The site on this target, a putative pterin-4-alpha-carbinolamine dehydratase from Bacteroidota, poses a mixed chemical problem. One helix places charged side chains beside small and greasy ones, with a short strand nearby. A nanobody has to cover the nonpolar surface without leaving those charges buried and unpaired.

Target sequence: MKALTKDEIAGYLALNLKDWTFEGNAIKRDFKIETFVEAFSFMTAIALVLEKIDHHPDWSNSYNKVSIVLSTHSAKGITHHDIDLAEKIDGTYKRYAQ

Starting nanobody: QVQLVESGGGSVQAGGSLRLSCAASGYSVSEFTHGWFRQAPGKEREGVAALIRSTGRAYYADSVKGRFTVSLDNAKNTVYLQMNSLKPEDTALYYCAAFDPRQGGRITLESFTYWGQGTQVTVSA

This is the structural model for those sequences.
């Protein structure tokens, strides 16, 4: 499993993941949703995707906020798995935004 | 000081082709990663293509894949976007931008710190 270079990551963030940030060995995004129940529902919808592809984030929830951190530990960095998952998470978020 | 200047925009009928140029000064185009971006009226700016310095690979948005090709010419210090099979949906102001891969720390969309002024592309039906 090969980690992406910094400029590959910059390219992907610029093309499809404009709200994500690369820092350290991970990409990160914070999500704000209207209510706690909807934030929990958002996390549940993502959990189904995570189990299907067997790739799990470091994440946290505080009331209506969800913070998601993606990396591939075995690659000690970011791989296409992280990019693909981030795109799916953003897609899921569209149902909960506003 | 780093500067980017786009050219080659214009009006063309659907199915036509244009080649955009991004003339760089203040650095060698082989040293930075480059992106092409576009913004249509009333829409958010979107990434179109990227040419990655570290790998030499090009990446494209799904909407342009197979129709657009990004390349560079070291002798002219210029990055190109070849646009084929143009559609009315491609109508936009096109920008080139550069990312210095030597920067450390956090990477965001704002890490593309050098931008040109843009060149207009209009595709009529």
């Amino acid at each position: 499993m090969k980690a992406l270079t910094k400029d590959e990551i910059a390219g992907y963030l610029a093309l499809n993941l404009k709200d994500w940030t690369f820092e350290g060995n991970a990409i990160k995004r914070d999500f704000k949703i209207e209510t706690f129940v909807e934030a929990f529902s958002f996390m549940t919808a993502i959990a189904l995707v995570l189990e299907k592809i067997d790739h799990h984030p470091d994440w946290s929830n505080s009331y209506n906020k969800v913070s998601i951190v993606l990396s591939t530990h075995s690659a000690k960095g970011i791989t296409h798995h992280d990019i693909d998952l981030a795109e799916k998470i953003d897609g899921t978020y569209k149902r909960y935004a506003q | 000081q780093v500067q980017l200047v786009e050219s080659g925009g214009g009006s063309v009928q659907a199915g036509g082709s244009l080649r955009l140029s991004c003339a760089a000064s203040g650095y060698s185009v082989s040293e930075f990663t480059h992106g092409w971006f576009r913004q249509a009226p009333g829409k958010e700016r979107e990434g179109v293509a990227a040419l990655i310095r570290s790998t030499g690979r090009a990446y494209y948005a799904d909407s342009v894949k197979g129709r657009f090709t990004v390349s560079l010419d070291n002798a002219k210090n210029t990055v190109y976007l070849q646009m084929n099979s143009l559609k009315p949906e491609d109508t936009a102001l096109y920008y080139c931008a550069a990312f210095d891969p030597r920067q450390g720390g956090r990477i965001t969309l704002e890490s593309f710190t050098y931008w040109g002024q843009g060149t207009q592309v209009t595709v009529s039906a």

Each reported effect is computed from a structure that is itself a prediction, so nothing here is measured. Numbering is sequential along each chain rather than by an antibody scheme. Substitutions are always in the binder, and each variant is compared with the template, the best design so far.

## Variant 1: CDR3 along the strand

R106P/I107V/F112W is predicted to bind more tightly than the start and becomes the template. Proline still touches target E23 but gives up arginine's salt bridge there and its contact with T21. V107 keeps isoleucine's place against target K6, A10 and F22, including the backbone hydrogen bond to F22, while W112 covers A10 and A14 as phenylalanine did. Proline may stiffen the loop, but the three effects cannot be separated.

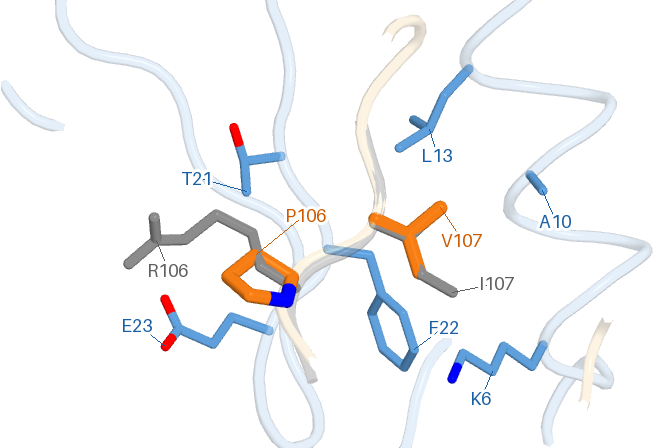
I107V and R106P near target K6, A10, F22 and E23, with old side chains gray, new ones orange and target residues blue. Here and below, any dashes link polar atoms that lie close in one sampled model; the text counts only contacts that most of the models share.

## Variant 2: two β-branched residues

S54T/L109V is expected to enhance affinity, and both substitutions are carried forward. In CDR2, T54 keeps serine's hydrogen bond to target T5 but drops those to D7. In CDR3, V109 reaches target K18 as well as A14. Binder P101 gains a backbone hydrogen bond to K6, while binder T55 and Y59 lose their links to E8. This mixed exchange does not clearly explain the gain.

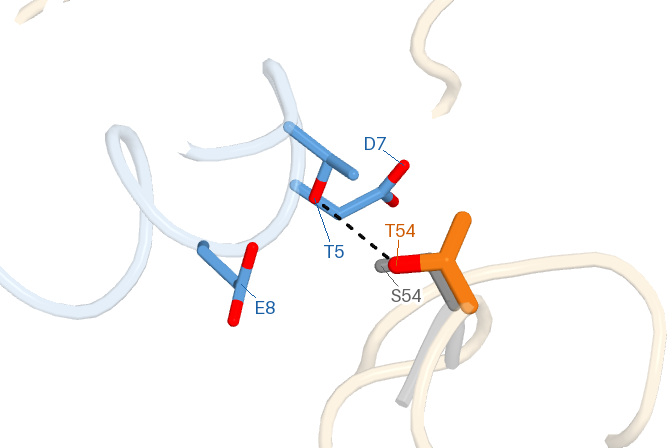
S54T beside target T5, D7 and E8.

## Variant 3: across CDR2

A50V/R53N/Y59S leaves predicted affinity about the same, so the template stays. Valine settles against target G11 and L15, which alanine only grazed. N53 trades a salt bridge with target D7 for a backbone hydrogen bond, and S59 largely withdraws from Y12. Gains and losses may cancel.

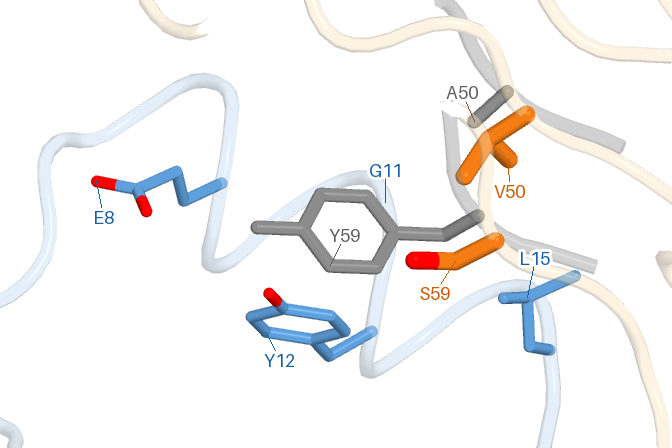
A50V and Y59S around target E8, G11, Y12 and L15.

## Variant 4: positions 59 and 107

Y59R/V107Y is predicted to bind more weakly. R59 stays against target Y12 and adds a hydrogen bond to it. Y107 retains K6 and F22 but loses A10, and binder Q103 loses its backbone hydrogen bond to K6. The ring may be too bulky for valine's place, though arginine could share the cost.

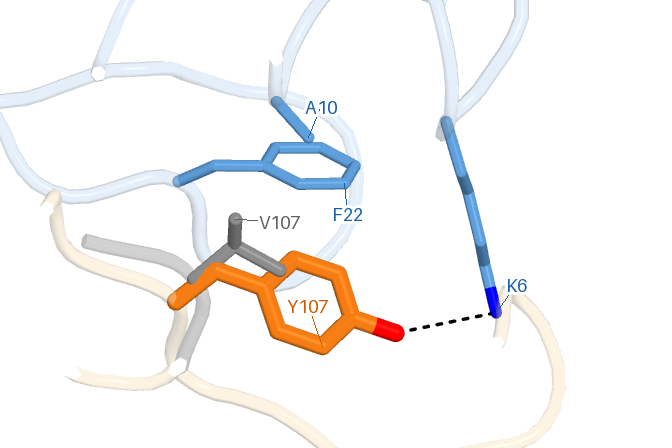
V107Y beside target K6, A10 and F22.

## Variant 5: position 50

A50P is expected to enhance affinity and joins the template. Proline rests against target G11 and L15, where alanine hardly reached. Glycine has no side chain, so it leaves room on the helix that a compact nonpolar ring plausibly fills. Binder Y59 also regains its hydrogen bond to E8, and W112 forms one to the backbone of A10.

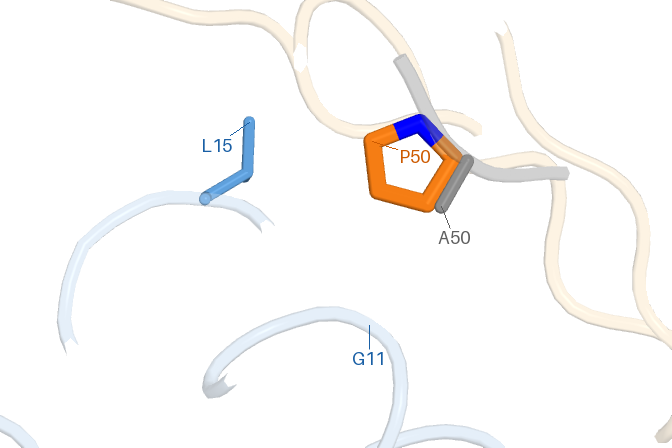
A50P facing target G11 and L15.

## Variant 6: position 109

Predicted binding is essentially unchanged by V109A, which is not kept. Alanine retains target K18 but loses A14, and the hydrogen bonds from binder Y59 and W112 disappear. Neither those bonds nor valine's extra reach seems essential.

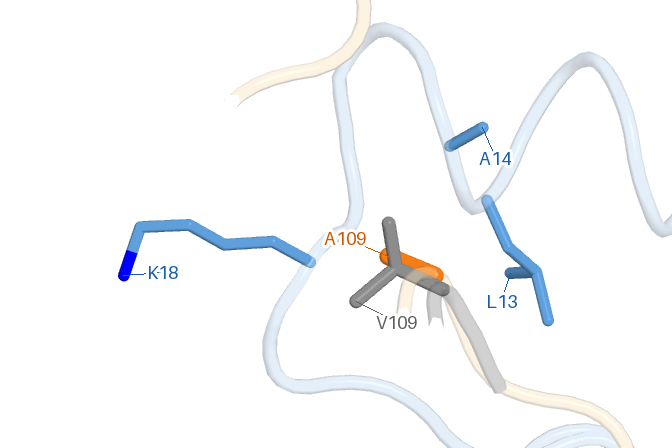
V109A near target L13, A14 and K18.

## Variant 7: arginine at 106

The reversion P106R is expected to reduce affinity. Arginine touches target T21 as well as E23, but this time forms no salt bridge. Its neighbor V107 loses target K6, and the Y59 and W112 hydrogen bonds go too. Proline's value may therefore lie in shaping the loop.

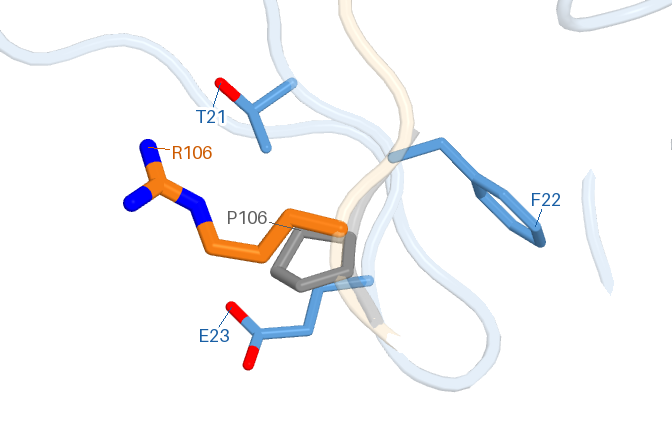
P106R alongside target T21, F22 and E23.

## Variant 8: CDR1 with CDR2

Weaker binding is predicted for H34N/P50A/T54S. Position 34 has no consistent target contact as either residue. S54 adds a backbone hydrogen bond to target D7, while A50 pulls back from G11 and L15. That retreat is a likely cost, since it undoes the substitution isolated in variant 5.

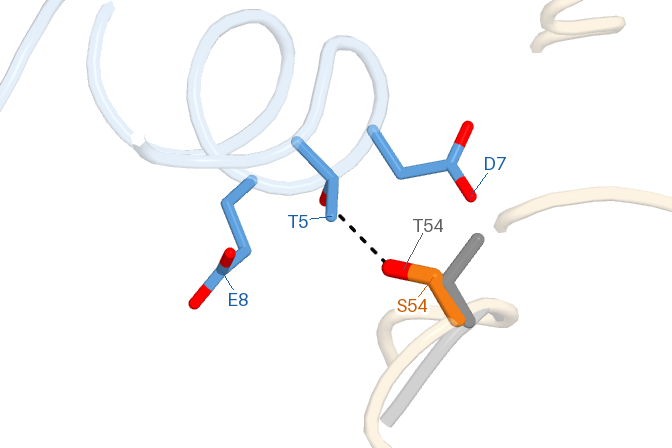
T54S next to target T5, D7 and E8.

## Variant 9: positions 54, 59 and 99

T54E/Y59V/F99V is predicted to bind much more weakly. E54 loses the hydrogen bond to target T5 and brings a negative charge close to D7. V59 touches Y12 and L15 but cannot hydrogen-bond to E8. In CDR3, V99 abandons all of phenylalanine's contacts with target K6, D7 and A10. Lost aromatic cover and charge repulsion may both contribute.

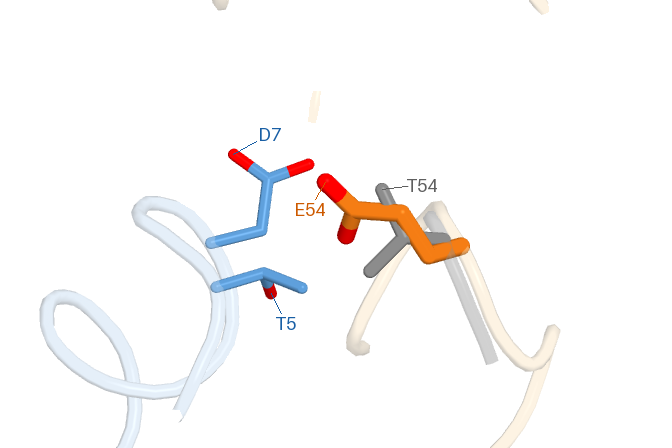
T54E near target T5 and D7.

## Variant 10: positions 50 and 59

P50A/Y59F is expected to reduce affinity. Alanine again leaves target G11 and L15 mostly uncovered. F59 lies against Y12 and L15 but lacks the hydroxyl that bonded to E8. Since variant 6 lost that bond without a predicted penalty, removing proline is the likelier cause.

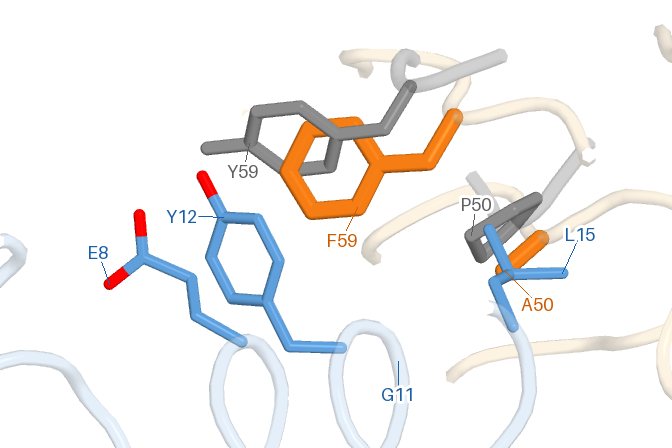
Y59F and P50A around target E8, G11, Y12 and L15.

## Variant 11: positions 52, 106 and 107

A large drop in affinity is predicted for I52V/P106N/V107A. V52 still meets target D7 and E8, and N106 still meets E23. A107, however, loses K6, A10 and the backbone hydrogen bond to F22, which it now only brushes. CDR3 appears to loosen from the strand, perhaps through both of its substitutions.

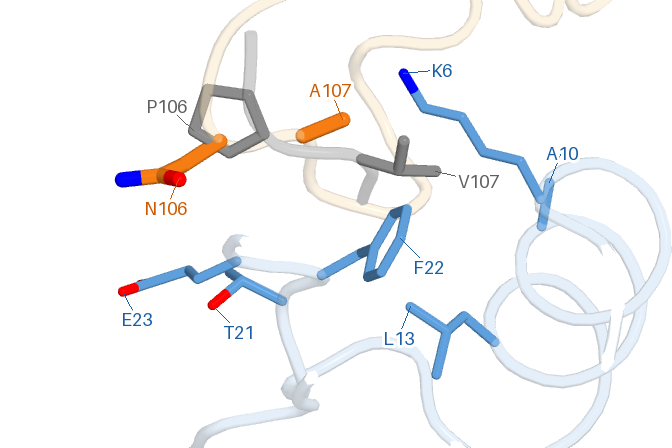
V107A and P106N near target K6, A10, F22 and E23.

## Variant 12: leucine at 107

V107L alone is expected to reduce affinity sharply. Leucine keeps target A10 and F22, backbone bond included, but exchanges K6 for I9. Binder P101 loses contact with D7, and V109 with A14. Valine branches next to the backbone and suits an extended chain, whereas leucine carries its bulk farther out and may displace the loop.

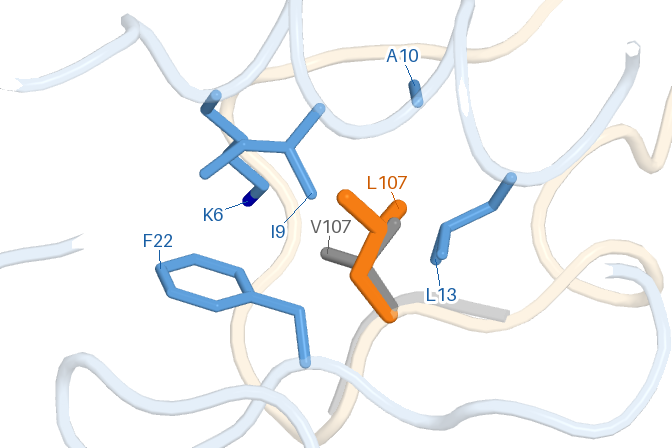
V107L among target K6, I9, A10, L13 and F22.

## Variant 13: two rings and an aspartate

Y59F/F99Y/P101D is predicted to bind about as tightly as the template and is set aside. F59 trades its hydrogen bond to target E8 for close contact with E8 and G11, and stays on Y12. Y99 keeps D7 and A10 but not K6. D101 loses the backbone bond to K6 and sits near the like charge of D7. Binder R53 loses its salt bridge, but new hydrogen bonds from R53 and T54 to D7 may compensate.

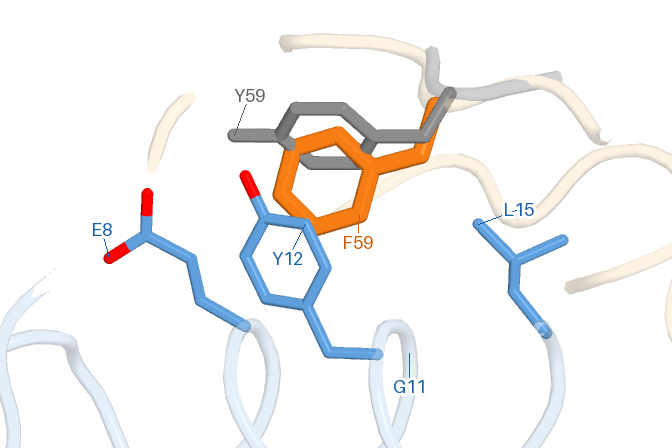
Y59F beside target E8, G11, Y12 and L15.

## Variant 14: positions 53, 101 and 108

With R53S/P101F/T108V, binding is predicted to weaken. S53 replaces the salt bridge to target D7 with a backbone hydrogen bond. F101 keeps D7 but loses the backbone bond to K6, and V108 touches T21 as threonine did. Variant 13 tolerated similar losses, so the contacts leave this decline unexplained.

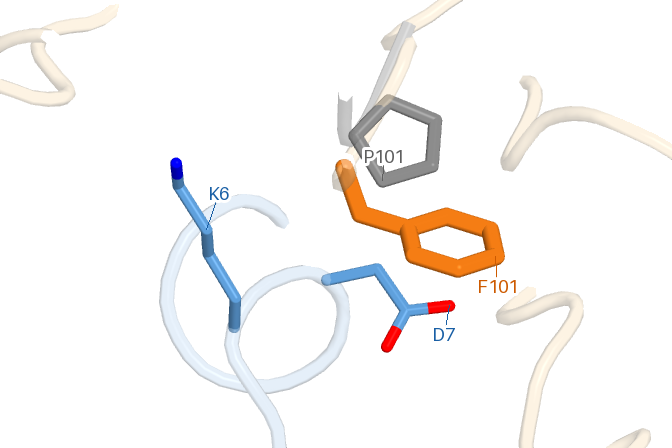
P101F near target K6 and D7.

## Variant 15: positions 54 and 59

T54D/Y59S has little effect on predicted affinity and is not adopted. D54 approaches the like charge of target D7 but, unlike glutamate in variant 9, preserves the hydrogen bond to T5. S59 gives up E8 and most of Y12. Evidently neither a nearby acid nor a small residue at 59 is necessarily costly.

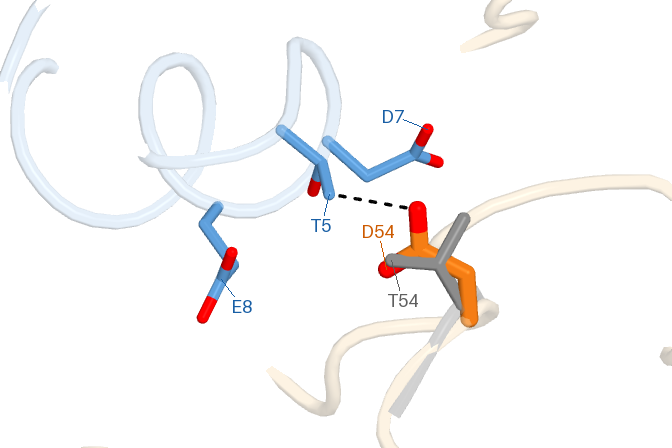
T54D next to target T5, D7 and E8.

## Variant 16: position 52

I52Y is predicted to bind more weakly. Tyrosine keeps target D7 and E8, adds G11 and hydrogen-bonds to the backbone of E8. Meanwhile, binder R53 loses its salt bridge to D7 and Y59 its hydrogen bond to E8. The larger ring may crowd its CDR2 neighbors.

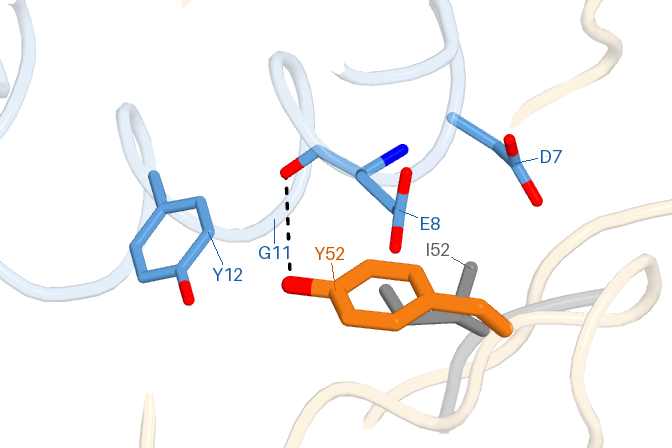
I52Y against target D7, E8, G11 and Y12.

## Variant 17: positions 54 and 107

Affinity is expected to fall steeply with T54V/V107A. V54 touches target D7 but has no hydroxyl for T5. A107 keeps valine's partners this time, though a lone methyl presumably fills the space less well. Binder R53 also loses its salt bridge, and F99 its contact with K6. Either substitution could account for the drop.

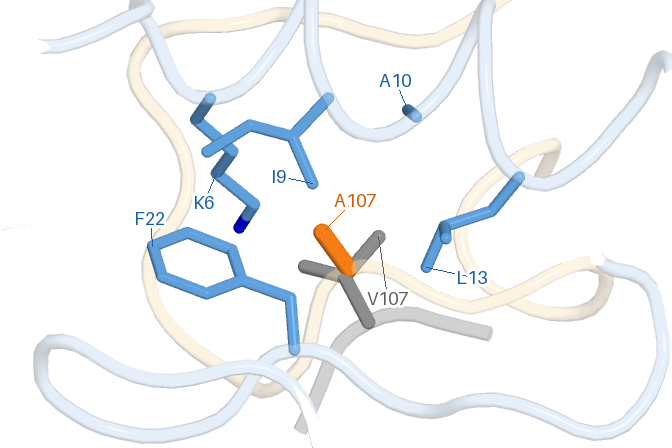
V107A among target K6, I9, A10, L13 and F22.

## Variant 18: positions 53 and 54

R53W/T54S is expected to reduce affinity. W53 offers target D7 a backbone hydrogen bond in place of the salt bridge, and binder P101 loses its bond to K6. S54 keeps T5 and adds hydrogen bonds to D7, yet these do not bring a net gain. A bulky neutral ring may be poorly suited to this acidic spot.

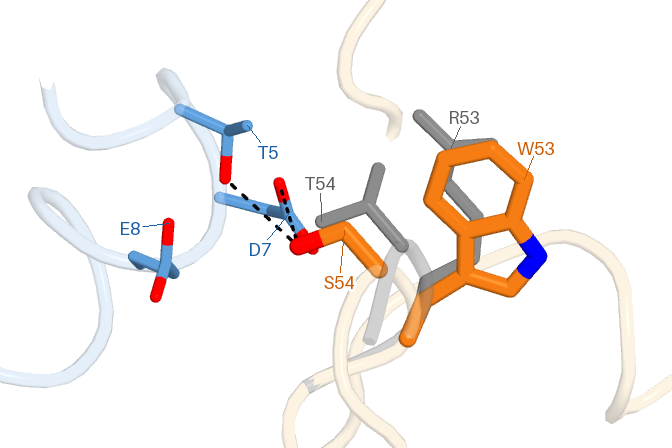
T54S and R53W near target T5, D7 and E8.

## Variant 19: CDR1 with CDR3

T33N/P106G/V109P is predicted to bind far more weakly. In the template, T33 hydrogen-bonds to target D7, P106 touches E23, and V109 meets A14 and K18. The variant cannot be placed reliably on the target, so its contacts are unknown. Glycine adds flexibility and proline restricts the backbone, so CDR3 may have changed shape.

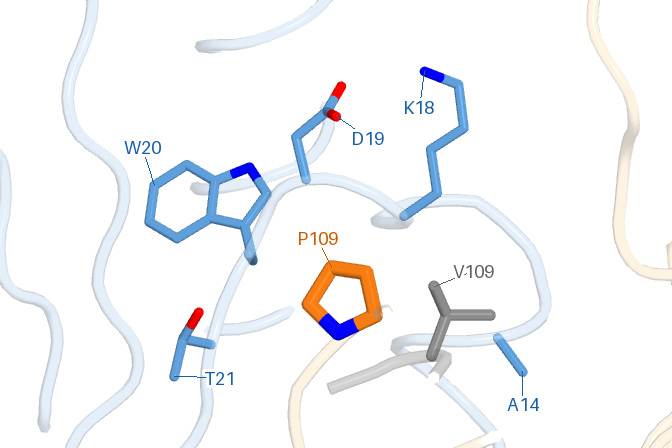
V109P near target A14, K18, W20 and T21.

## What the target wants

The best design overall is variant 5, carrying A50P/S54T/R106P/I107V/L109V/F112W. It is predicted to bind much more tightly than the start, with a confidently modelled interface.

Final nanobody: QVQLVESGGGSVQAGGSLRLSCAASGYSVSEFTHGWFRQAPGKEREGVAPLIRTTGRAYYADSVKGRFTVSLDNAKNTVYLQMNSLKPEDTALYYCAAFDPRQGGPVTVESWTYWGQGTQVTVSA

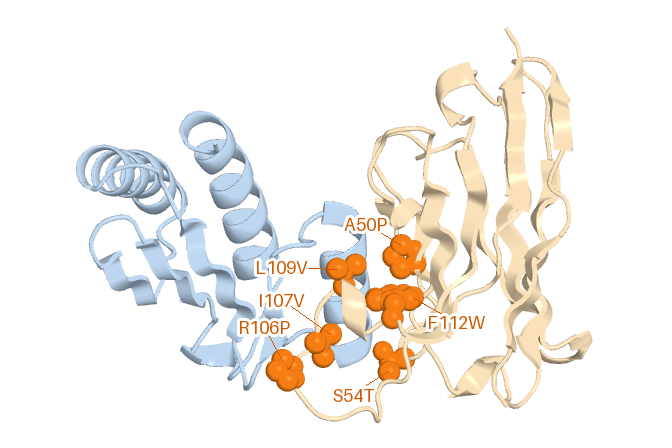
The final complex, with the target pale blue, the binder pale orange and side chains that differ from the start as orange spheres.

The predictions favor compact, well-fitted side chains. The clearest choices are proline at binder position 50 over target G11 and L15, proline at 106, and valine at 107 against K6, A10 and F22, with its backbone bonded to the strand. An aromatic residue at 99 and W112 cover the helix around A10, while framework residues F37 and E44 meet target A14 and K18.

Around target D7, the favored design keeps binder T33, I52 and R53, plus a small hydrogen-bonding residue at 54 for target T5. Position 59 appears more forgiving, and 109 accepts valine or alanine.

The predictions argue against leucine at 107, tyrosine at 52, arginine at 106 and alanine at 50. Alanine or tyrosine at 107 and valine at 99 also look risky, though they appeared only alongside other substitutions. On this surface, an added hydrogen bond is a less dependable guide to predicted affinity than a side chain of the right size and shape.